# Nanobody contacts on a DUF2513 domain from Vibrio vulnificus

A histidine sits on a loop just past a helix in the target, a DUF2513 domain-containing protein from Vibrio vulnificus. Its ring can both hydrogen-bond and lie against nonpolar side chains. Nearby are an aspartate on the helix and a short strand, and together they make up much of the site for a 120-residue nanobody.

Target sequence: MTRDMALIRKLLIDIEGHPNKISRISYDEHTQEEVNYHISLMINAGLLDGTYRRSENVSSMAPSQIFINSITWSGHEVLDNLRKEDVWNIIKTEFKNDSIDTIVSVAKDLAIGFAKKKLTSLLDENKP

Starting nanobody: QVQLQESGGGLVQAGGSLRLSCAASGSTFGDLYIGWYRQAPGKQRELLASISSTGATIYADSVKDRFTISRDNAKNTVYLQINSLKPEDTAVYYCNSVNRESRPIYSDYWGQGTQVTVSS

Structure prediction before any mutation:
């Protein structure tokens, strides 16, 4: 099952927006298997605080059940960087097939770079 | 200024079904996070299901297999299909909307509610 960073980003946005613990989250354009698999990846990567139960079907890579308590501190940092449109536009085209750890690091570096560029522009606009 | 109007409640026999509607007006519907809540007499409001602006459907553990939330953006309406109804589902059902893109200030809006009564 292929990793989908657009789905991971949507999951972070929607989990942050939900005021309660989550036992099921679904999208029309994704299978429940696909969604649950990505949630397990995010828990294992430390982006979400939660648990999941593995499927009794040994051929299935997706959990049969998921339980999400919250987004972790690290998850919030990733979300804050990925929601920035300029950062996400680069990630979705240039880094979409990279590991979660690589994308987290790149998104942080891009956000820092854009912030430095913005700061430079604001300081240069201070003309007599 | 979002206005929400619930409809579709009523009296139903145990094991029956209802479809509740939440019609939204007065704002950009596609930006709204819509949740369905219920409140039985003497109890706290309970979140049942929500649908996000990105299309996620999210369910409370107590109702995840019996309730289905959906959205019709053309009609600015969110639906809650409630199946296999039990007497303990008797409550006033409310929809709520929040614009999650208005950080750090969130505006939330409530409808007036629709009564669902399940007889045994």
């Amino acid at each position: 099952m292929t990793r989908d960073m657009a789905l991971i980003r949507k999951l972070l946005i929607d989990i942050e927006g939900h005021p309660n613990k989550i036992s099921r989250i679904s999208y029309d354009e994704h299978t429940q298997e696909e969604v649950n698999y990505h949630i397990s990846l995010m828990i294992n990567a430390g982006l979400l605080d939660g648990t999941y139960r593995r499927s009794e079907n040994v051929s299935s890579m997706a959990p049969s059940q998921i339980f999400i308590n919250s987004i972790t501190w690290s998850g919030h940092e990733v979300l804050d960087n990925l929601r920035k449109e300029d950062v996400w536009n680069i990630i979705k085209t240039e880094f979409k097939n990279d590991s979660i750890d690589t994308i987290v690091s790149v998104a942080k570096d891009l956000a820092i770079g854009f912030a430095k560029k913005k700061l430079t522009s604001l300081l240069d606009e201070n003309k007599p | 200024q979002v206005q929400l109007q619930e409809s579709g409640g009523g009296l139903v026999q145990a094991g029956g079904s209802l479809r509740l509607s939440c019609a939204a007006s007065g704002s950009t519907f596609g930006d709204l996070y819509i949740g369905w809540y219920r409140q039985a007499p003497g109890k706290q409001r309970e979140l049942l299901a929500s649908i996000s602006s990105t299309g996620a459907t999210i369910y409370a553990d107590s109702v995840k297999d019996r309730f289905t939330i959906s959205r019709d953006n053309a009609k600015n309406t969110v639906y809650l299909q409630i199946n296999s109804l039990k007497p303990e589902d008797t409550a006033v059902y409310y929809c709520n909307s929040v614009n999650r893109e208005s950080r750090p200030i969130y505006s939330d809006y409530w409808g007036q509610g629709t009564q669902v009564t399940v007889s045994s």

All structures and binding effects here are computed predictions, and none comes from an experiment. Numbering runs sequentially along each chain, without an antibody numbering scheme. Each design makes one edit to the nanobody and is compared with the parent sequence, meaning the best one so far.

## Beside the histidine and the helix

S50Y replaces a CDR2 serine that hydrogen-bonds to that histidine, target H18. The edit is expected to lower affinity for the target. The model cannot place this design reliably, so its contacts are unknown. Tyrosine also has a hydroxyl, but it is probably too long and bulky for the serine's place.

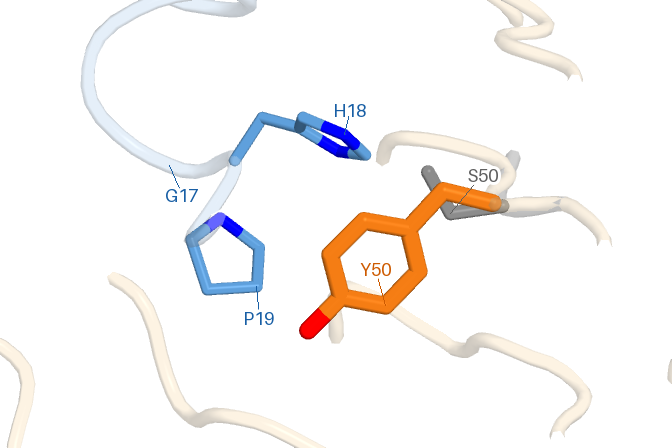
S50Y beside target G17, H18 and P19, with the old side chain in gray, the new one in orange and target residues in blue. Throughout, dashed lines are the polar contacts of just the one model drawn; a bond that most other predictions lack is treated as absent in the text.

A56Y changes a CDR2 alanine that rests against target D14, I25 and Y27. According to the prediction, it makes the binder worse at holding the target. Again no dependable binding arrangement emerges. A space bordered this closely by the target likely has no room for an aromatic ring.

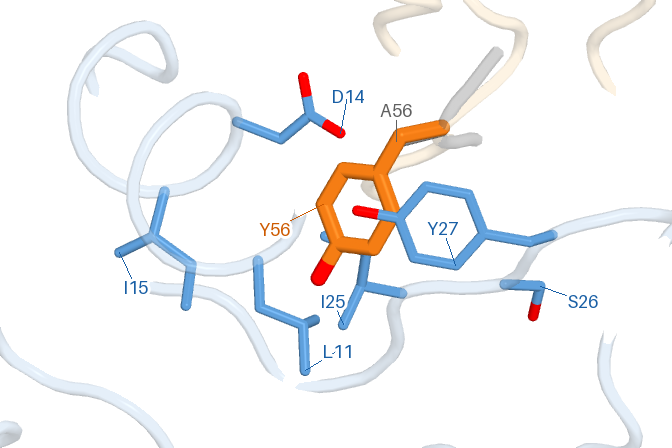
A56Y, overlaid on the parent's pose, with target D14, I25 and Y27.

## Along the target's strand

T57R alters a CDR2 threonine that pairs backbone to backbone with target S26 and also hydrogen-bonds to that backbone through its side chain. The predicted effect on binding is favorable. R57 keeps the backbone pairing and reaches target D28 to form a salt bridge, which plausibly outweighs the lost side-chain bond. Elsewhere, binder K64 gains a hydrogen bond to target Q65, and binder Y33 stops resting on target G17. T57R joins the parent sequence.

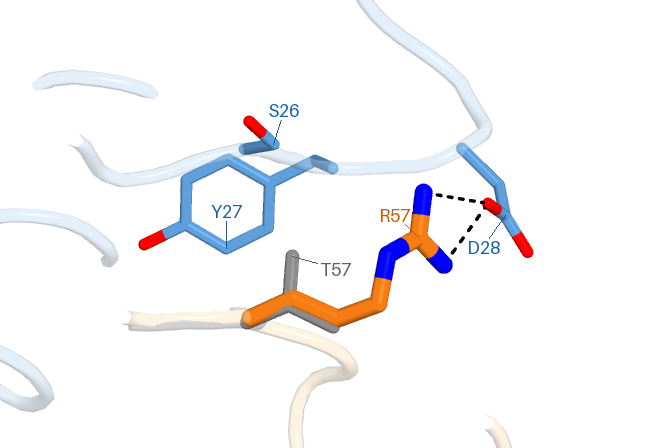
T57R alongside target S26, Y27 and D28.

Next door, binder I58 nestles among target H18, I22 and I25. Introducing I58Y sharply decreases predicted affinity, and the complex cannot be modelled with any certainty. Those target residues form a largely nonpolar pocket, where a rigid ring with a polar tip probably fits badly.

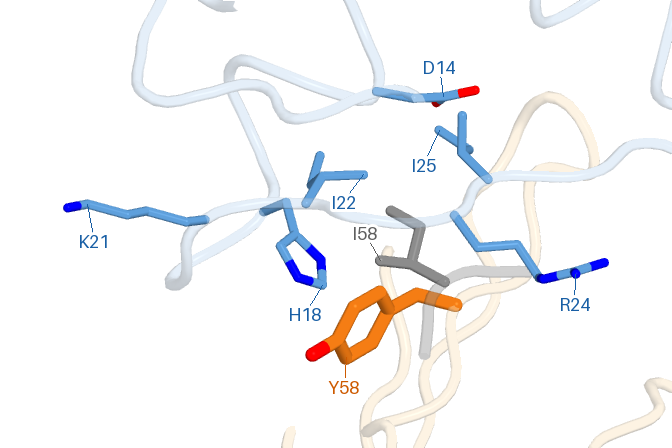
I58Y among target H18, I22 and I25.

I58F puts a ring without the hydroxyl against the same H18, I22 and I25. For binding, the edit is predicted to be harmful, though less so than tyrosine. Its placement is also uncertain. The comparison suggests that the hydroxyl adds to the cost, but that the ring itself suits the pocket poorly.

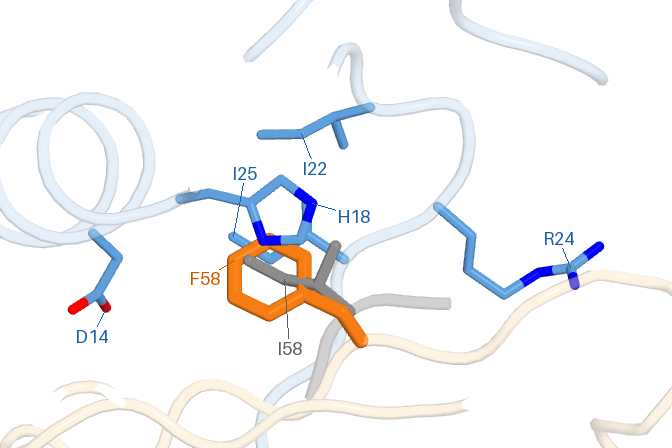
I58F with target H18, I22 and I25.

## The helix face and CDR3

T54Y replaces a CDR2 threonine that hydrogen-bonds to target D14 and leans on target K10. It is expected to leave affinity about intact. Y54 lies across K10, I13 and D14 on the target helix but gives up the hydrogen bond, while binder Y59 and K64 lose their contacts with target R24. The added surface may just offset those losses. The parent sequence keeps its threonine.

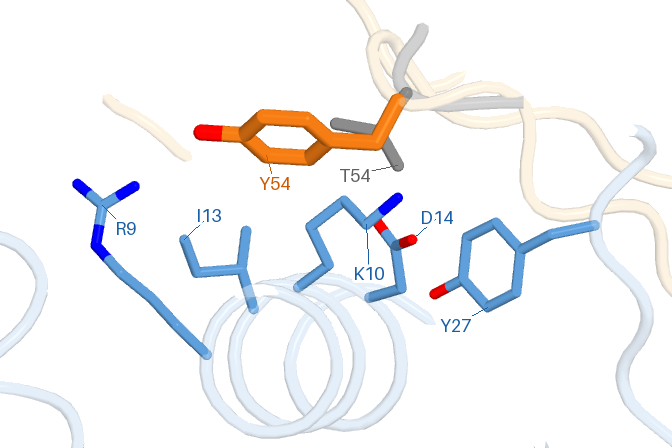
T54Y against target K10, I13 and D14.

Y106N changes a CDR3 tyrosine that has no lasting contact with the target. According to the prediction, it makes the binder better at holding the target. N106 makes no steady contact either, and the hydrogen bond from binder K64 to target Q65 disappears, so the contacts do not explain the gain. An effect on the shape of CDR3 is possible. Y106N is carried forward with T57R.

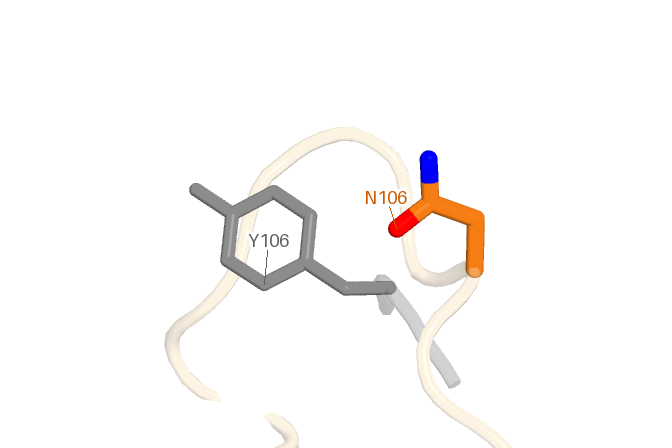
Y106N, with no target residue close enough to be drawn.

## The pocket and its neighbors in CDR2

I58K swaps the isoleucine lying against target H18, I22 and I25 for a lysine. The computed effect on binding is strongly unfavorable, and no trustworthy pose is found. Lysine is flexible, so rigidity is unlikely to be the issue. More probably, its charge pays heavily for leaving water and entering a nonpolar pocket.

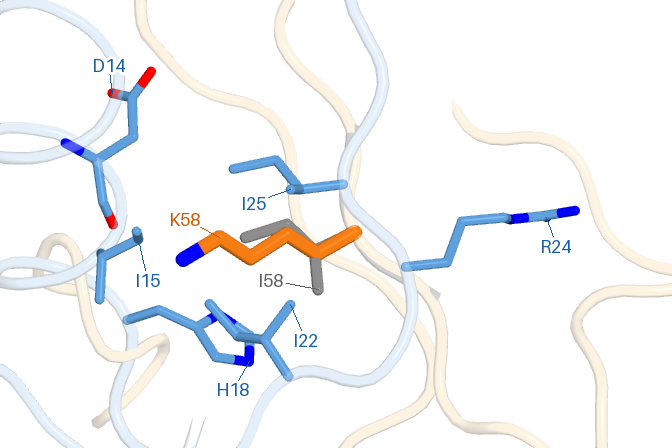
I58K, overlaid on the parent's pose, near target H18, I22 and I25.

Y59W enlarges a CDR2 tyrosine that lies against target R24. Introducing it decreases predicted affinity. Yet W59 still rests on R24 and forms backbone hydrogen bonds with target S23 and R24, and binder A60 gains a backbone bond to S23. These contacts do not account for the decline, so a better-connected model need not mean a better prediction.

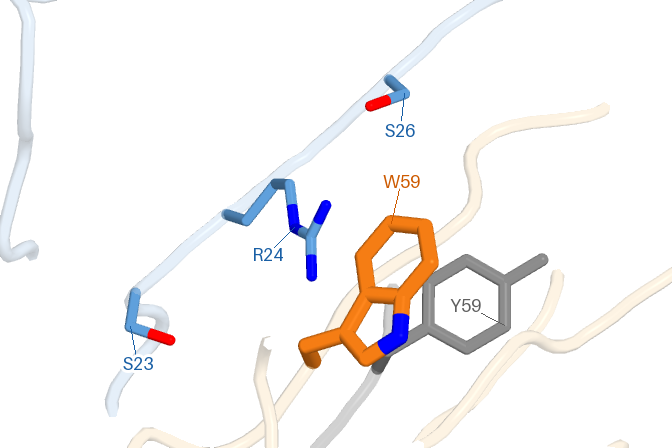
Y59W beside target S23, R24 and S26.

I58T puts a smaller, more polar side chain in place of the isoleucine touching target H18, I22 and I25. This is predicted to be harmful for binding. T58 still meets H18 and I25 but no longer reaches I22, and binder S50 loses its hydrogen bond to H18. Threonine keeps the branched shape but seems to underfill the pocket.

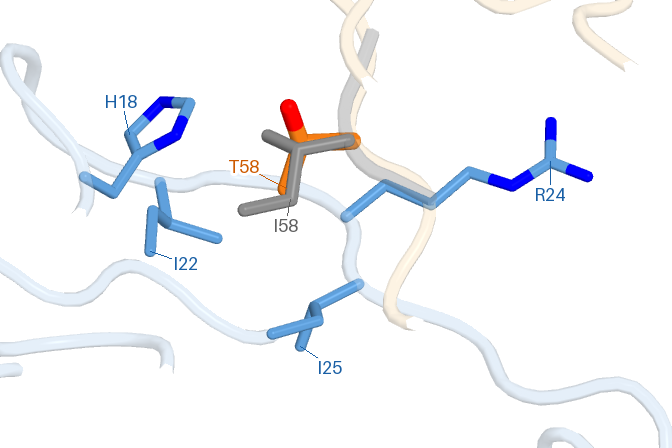
I58T amid target H18, I22 and I25.

G55A adds a methyl group to a CDR2 glycine that only grazes target S26 and Y27. It is expected to lower affinity substantially. A55 grazes the same residues, so the contacts offer no explanation. Glycine can adopt backbone angles that strain other residues, and the CDR2 turn may depend on that freedom.

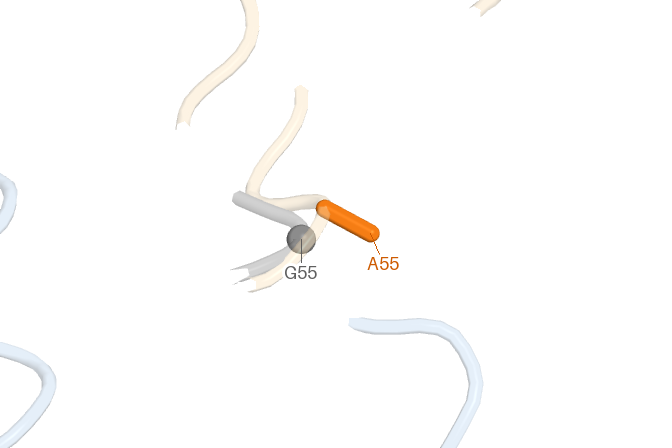
G55A, with no target residue near enough to be drawn.

## Around the aspartate and the histidine

S52R replaces a CDR2 serine that hydrogen-bonds to target D14. According to the prediction, the binder is no better or worse at holding the target. R52 lies against D14, forms a salt bridge with it and hydrogen-bonds to the backbone of target I13 and D14. Binder Y59 and A60 also gain backbone bonds to target S23.

However, binder T54 loses touch with target K10, binder A56 with target I25, and binder R100 with the backbone of target G17. Accommodating the arginine probably costs about what it earns, and the serine stays.

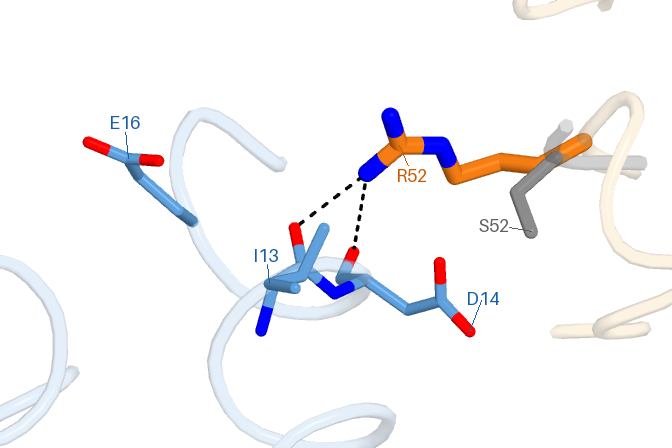
S52R near target I13, D14 and E16.

T54S removes a methyl group from the threonine that touches target K10 and hydrogen-bonds to target D14. The predicted effect on binding is favorable. S54 keeps the D14 bond and lets go of K10. Binder Y33 gains a hydrogen bond to the backbone of target H18, and binder Y59 and A60 gain backbone bonds to target S23.

Since tyrosine is tolerated here, simple crowding is an unlikely explanation. Serine may instead preserve the D14 bond while letting CDR2 settle a little differently. T54S joins T57R+Y106N in the parent sequence.

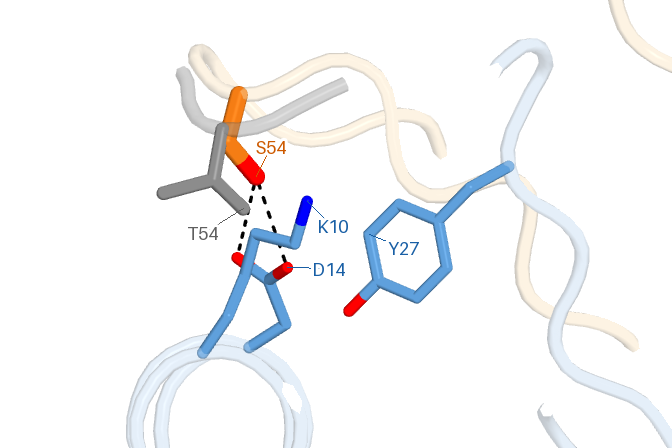
T54S with target K10, D14 and Y27.

S50N puts an amide in place of the serine hydroxyl that bonds to target H18. Introducing it greatly decreases predicted affinity. N50 still hydrogen-bonds to H18, but binder Y33 loses both its hydrogen bonding and its close fit with that histidine. Taken with S50Y, this suggests that position 50 needs to stay small, since even a modest increase appears to disturb a neighbor.

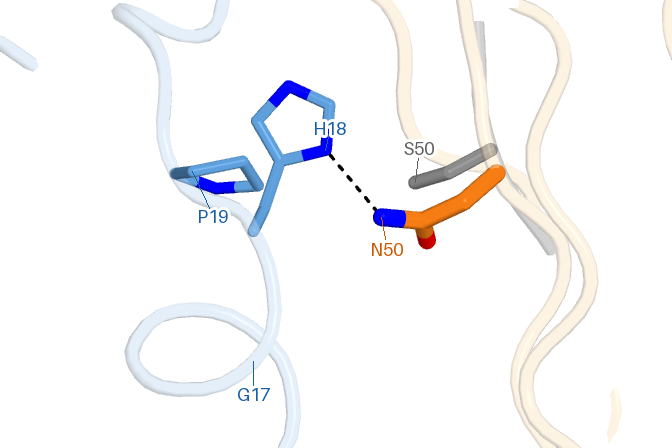
S50N next to target G17, H18 and P19.

I58M changes the pocket isoleucine, which in this parent sequence touches target D14 as well as H18, I22 and I25. For binding, the edit is predicted to be beneficial. M58 touches the same residues, while binder A60 and D61 lose backbone bonds to target S23, so the gain does not come from new partners.

A better fit is the likely reason. Methionine is uncharged unlike lysine, longer than threonine and more pliable than the aromatic rings. The parent sequence becomes T54S+T57R+I58M+Y106N.

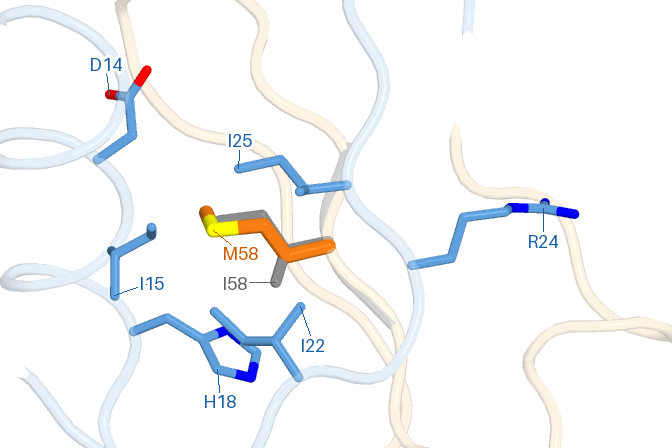
I58M surrounded by target D14, H18, I22 and I25.

A56G removes the methyl group that rests on target D14, I25 and Y27. It is expected to leave affinity essentially intact. G56 only brushes target D14, S26 and Y27, but binder S52 now lies against D14 and binder S54 against target K10, which may compensate. Together with A56Y, this suggests that avoiding bulk matters more here than the methyl does. Alanine is retained.

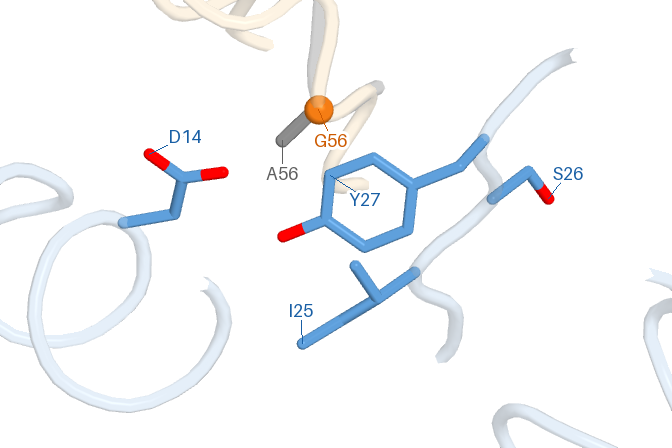
A56G near target D14, I25 and Y27.

Y33I replaces a CDR1 tyrosine that lies against target G17 and H18, hydrogen-bonding to the G17 backbone and to H18. According to the prediction, the binder holds the target about as well as before. I33 keeps only the nonpolar contact with G17, and binder A56 loses touch with target I25.

The contacts do not explain this tolerance. It also suggests that the separation of Y33 from H18 is not the whole reason for the S50N result. The parent sequence keeps Y33.

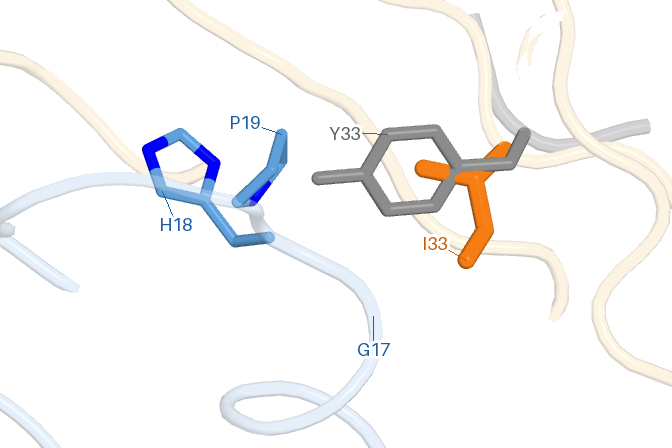
Y33I beside target G17, H18 and P19.

## The interface as a whole

The best design is T54S+T57R+I58M+Y106N. It is predicted to bind far better than the starting nanobody, and its interface is modelled with confidence.

Final nanobody: QVQLQESGGGLVQAGGSLRLSCAASGSTFGDLYIGWYRQAPGKQRELLASISSSGARMYADSVKDRFTISRDNAKNTVYLQINSLKPEDTAVYYCNSVNRESRPINSDYWGQGTQVTVSS

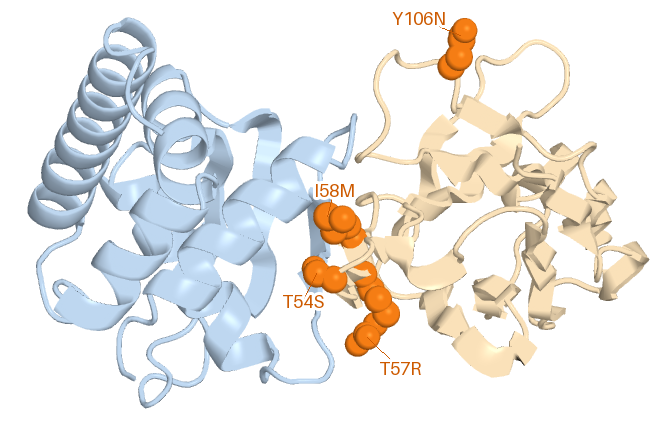
The final complex, with the target in pale blue, the binder in pale orange and side chains that differ from the start as orange spheres.

The predictions favor a binder that works mainly through CDR2. Position 58 should fill the pocket formed by target D14, H18, I22 and I25 with a nonpolar, nonaromatic side chain. Methionine does best, followed by isoleucine, while rings, lysine and the shorter threonine all fare worse.

Along the target strand, binder positions 57 and 59 pair backbones with S26, S23 and R24. Arginine is favored at 57, where it reaches target D28, and tyrosine is preferred to tryptophan at 59 against target R24.

Near the histidine and aspartate, the predictions favor small hydroxyl side chains: serine at 50 for target H18, and serine at 54 for target D14. Serine at 52 also bonds to D14, and arginine there brings no net gain. Binder Y33, L47 and R100 cover the target's G17 to N20 stretch, although position 33 tolerates isoleucine and the other two are untested. Asparagine is favored over tyrosine at 106, for reasons the contacts do not reveal.

The changes to avoid, on these predictions, are enlarging position 50, replacing the glycine at 55, adding bulk at 56, and putting a ring or a polar side chain at 58.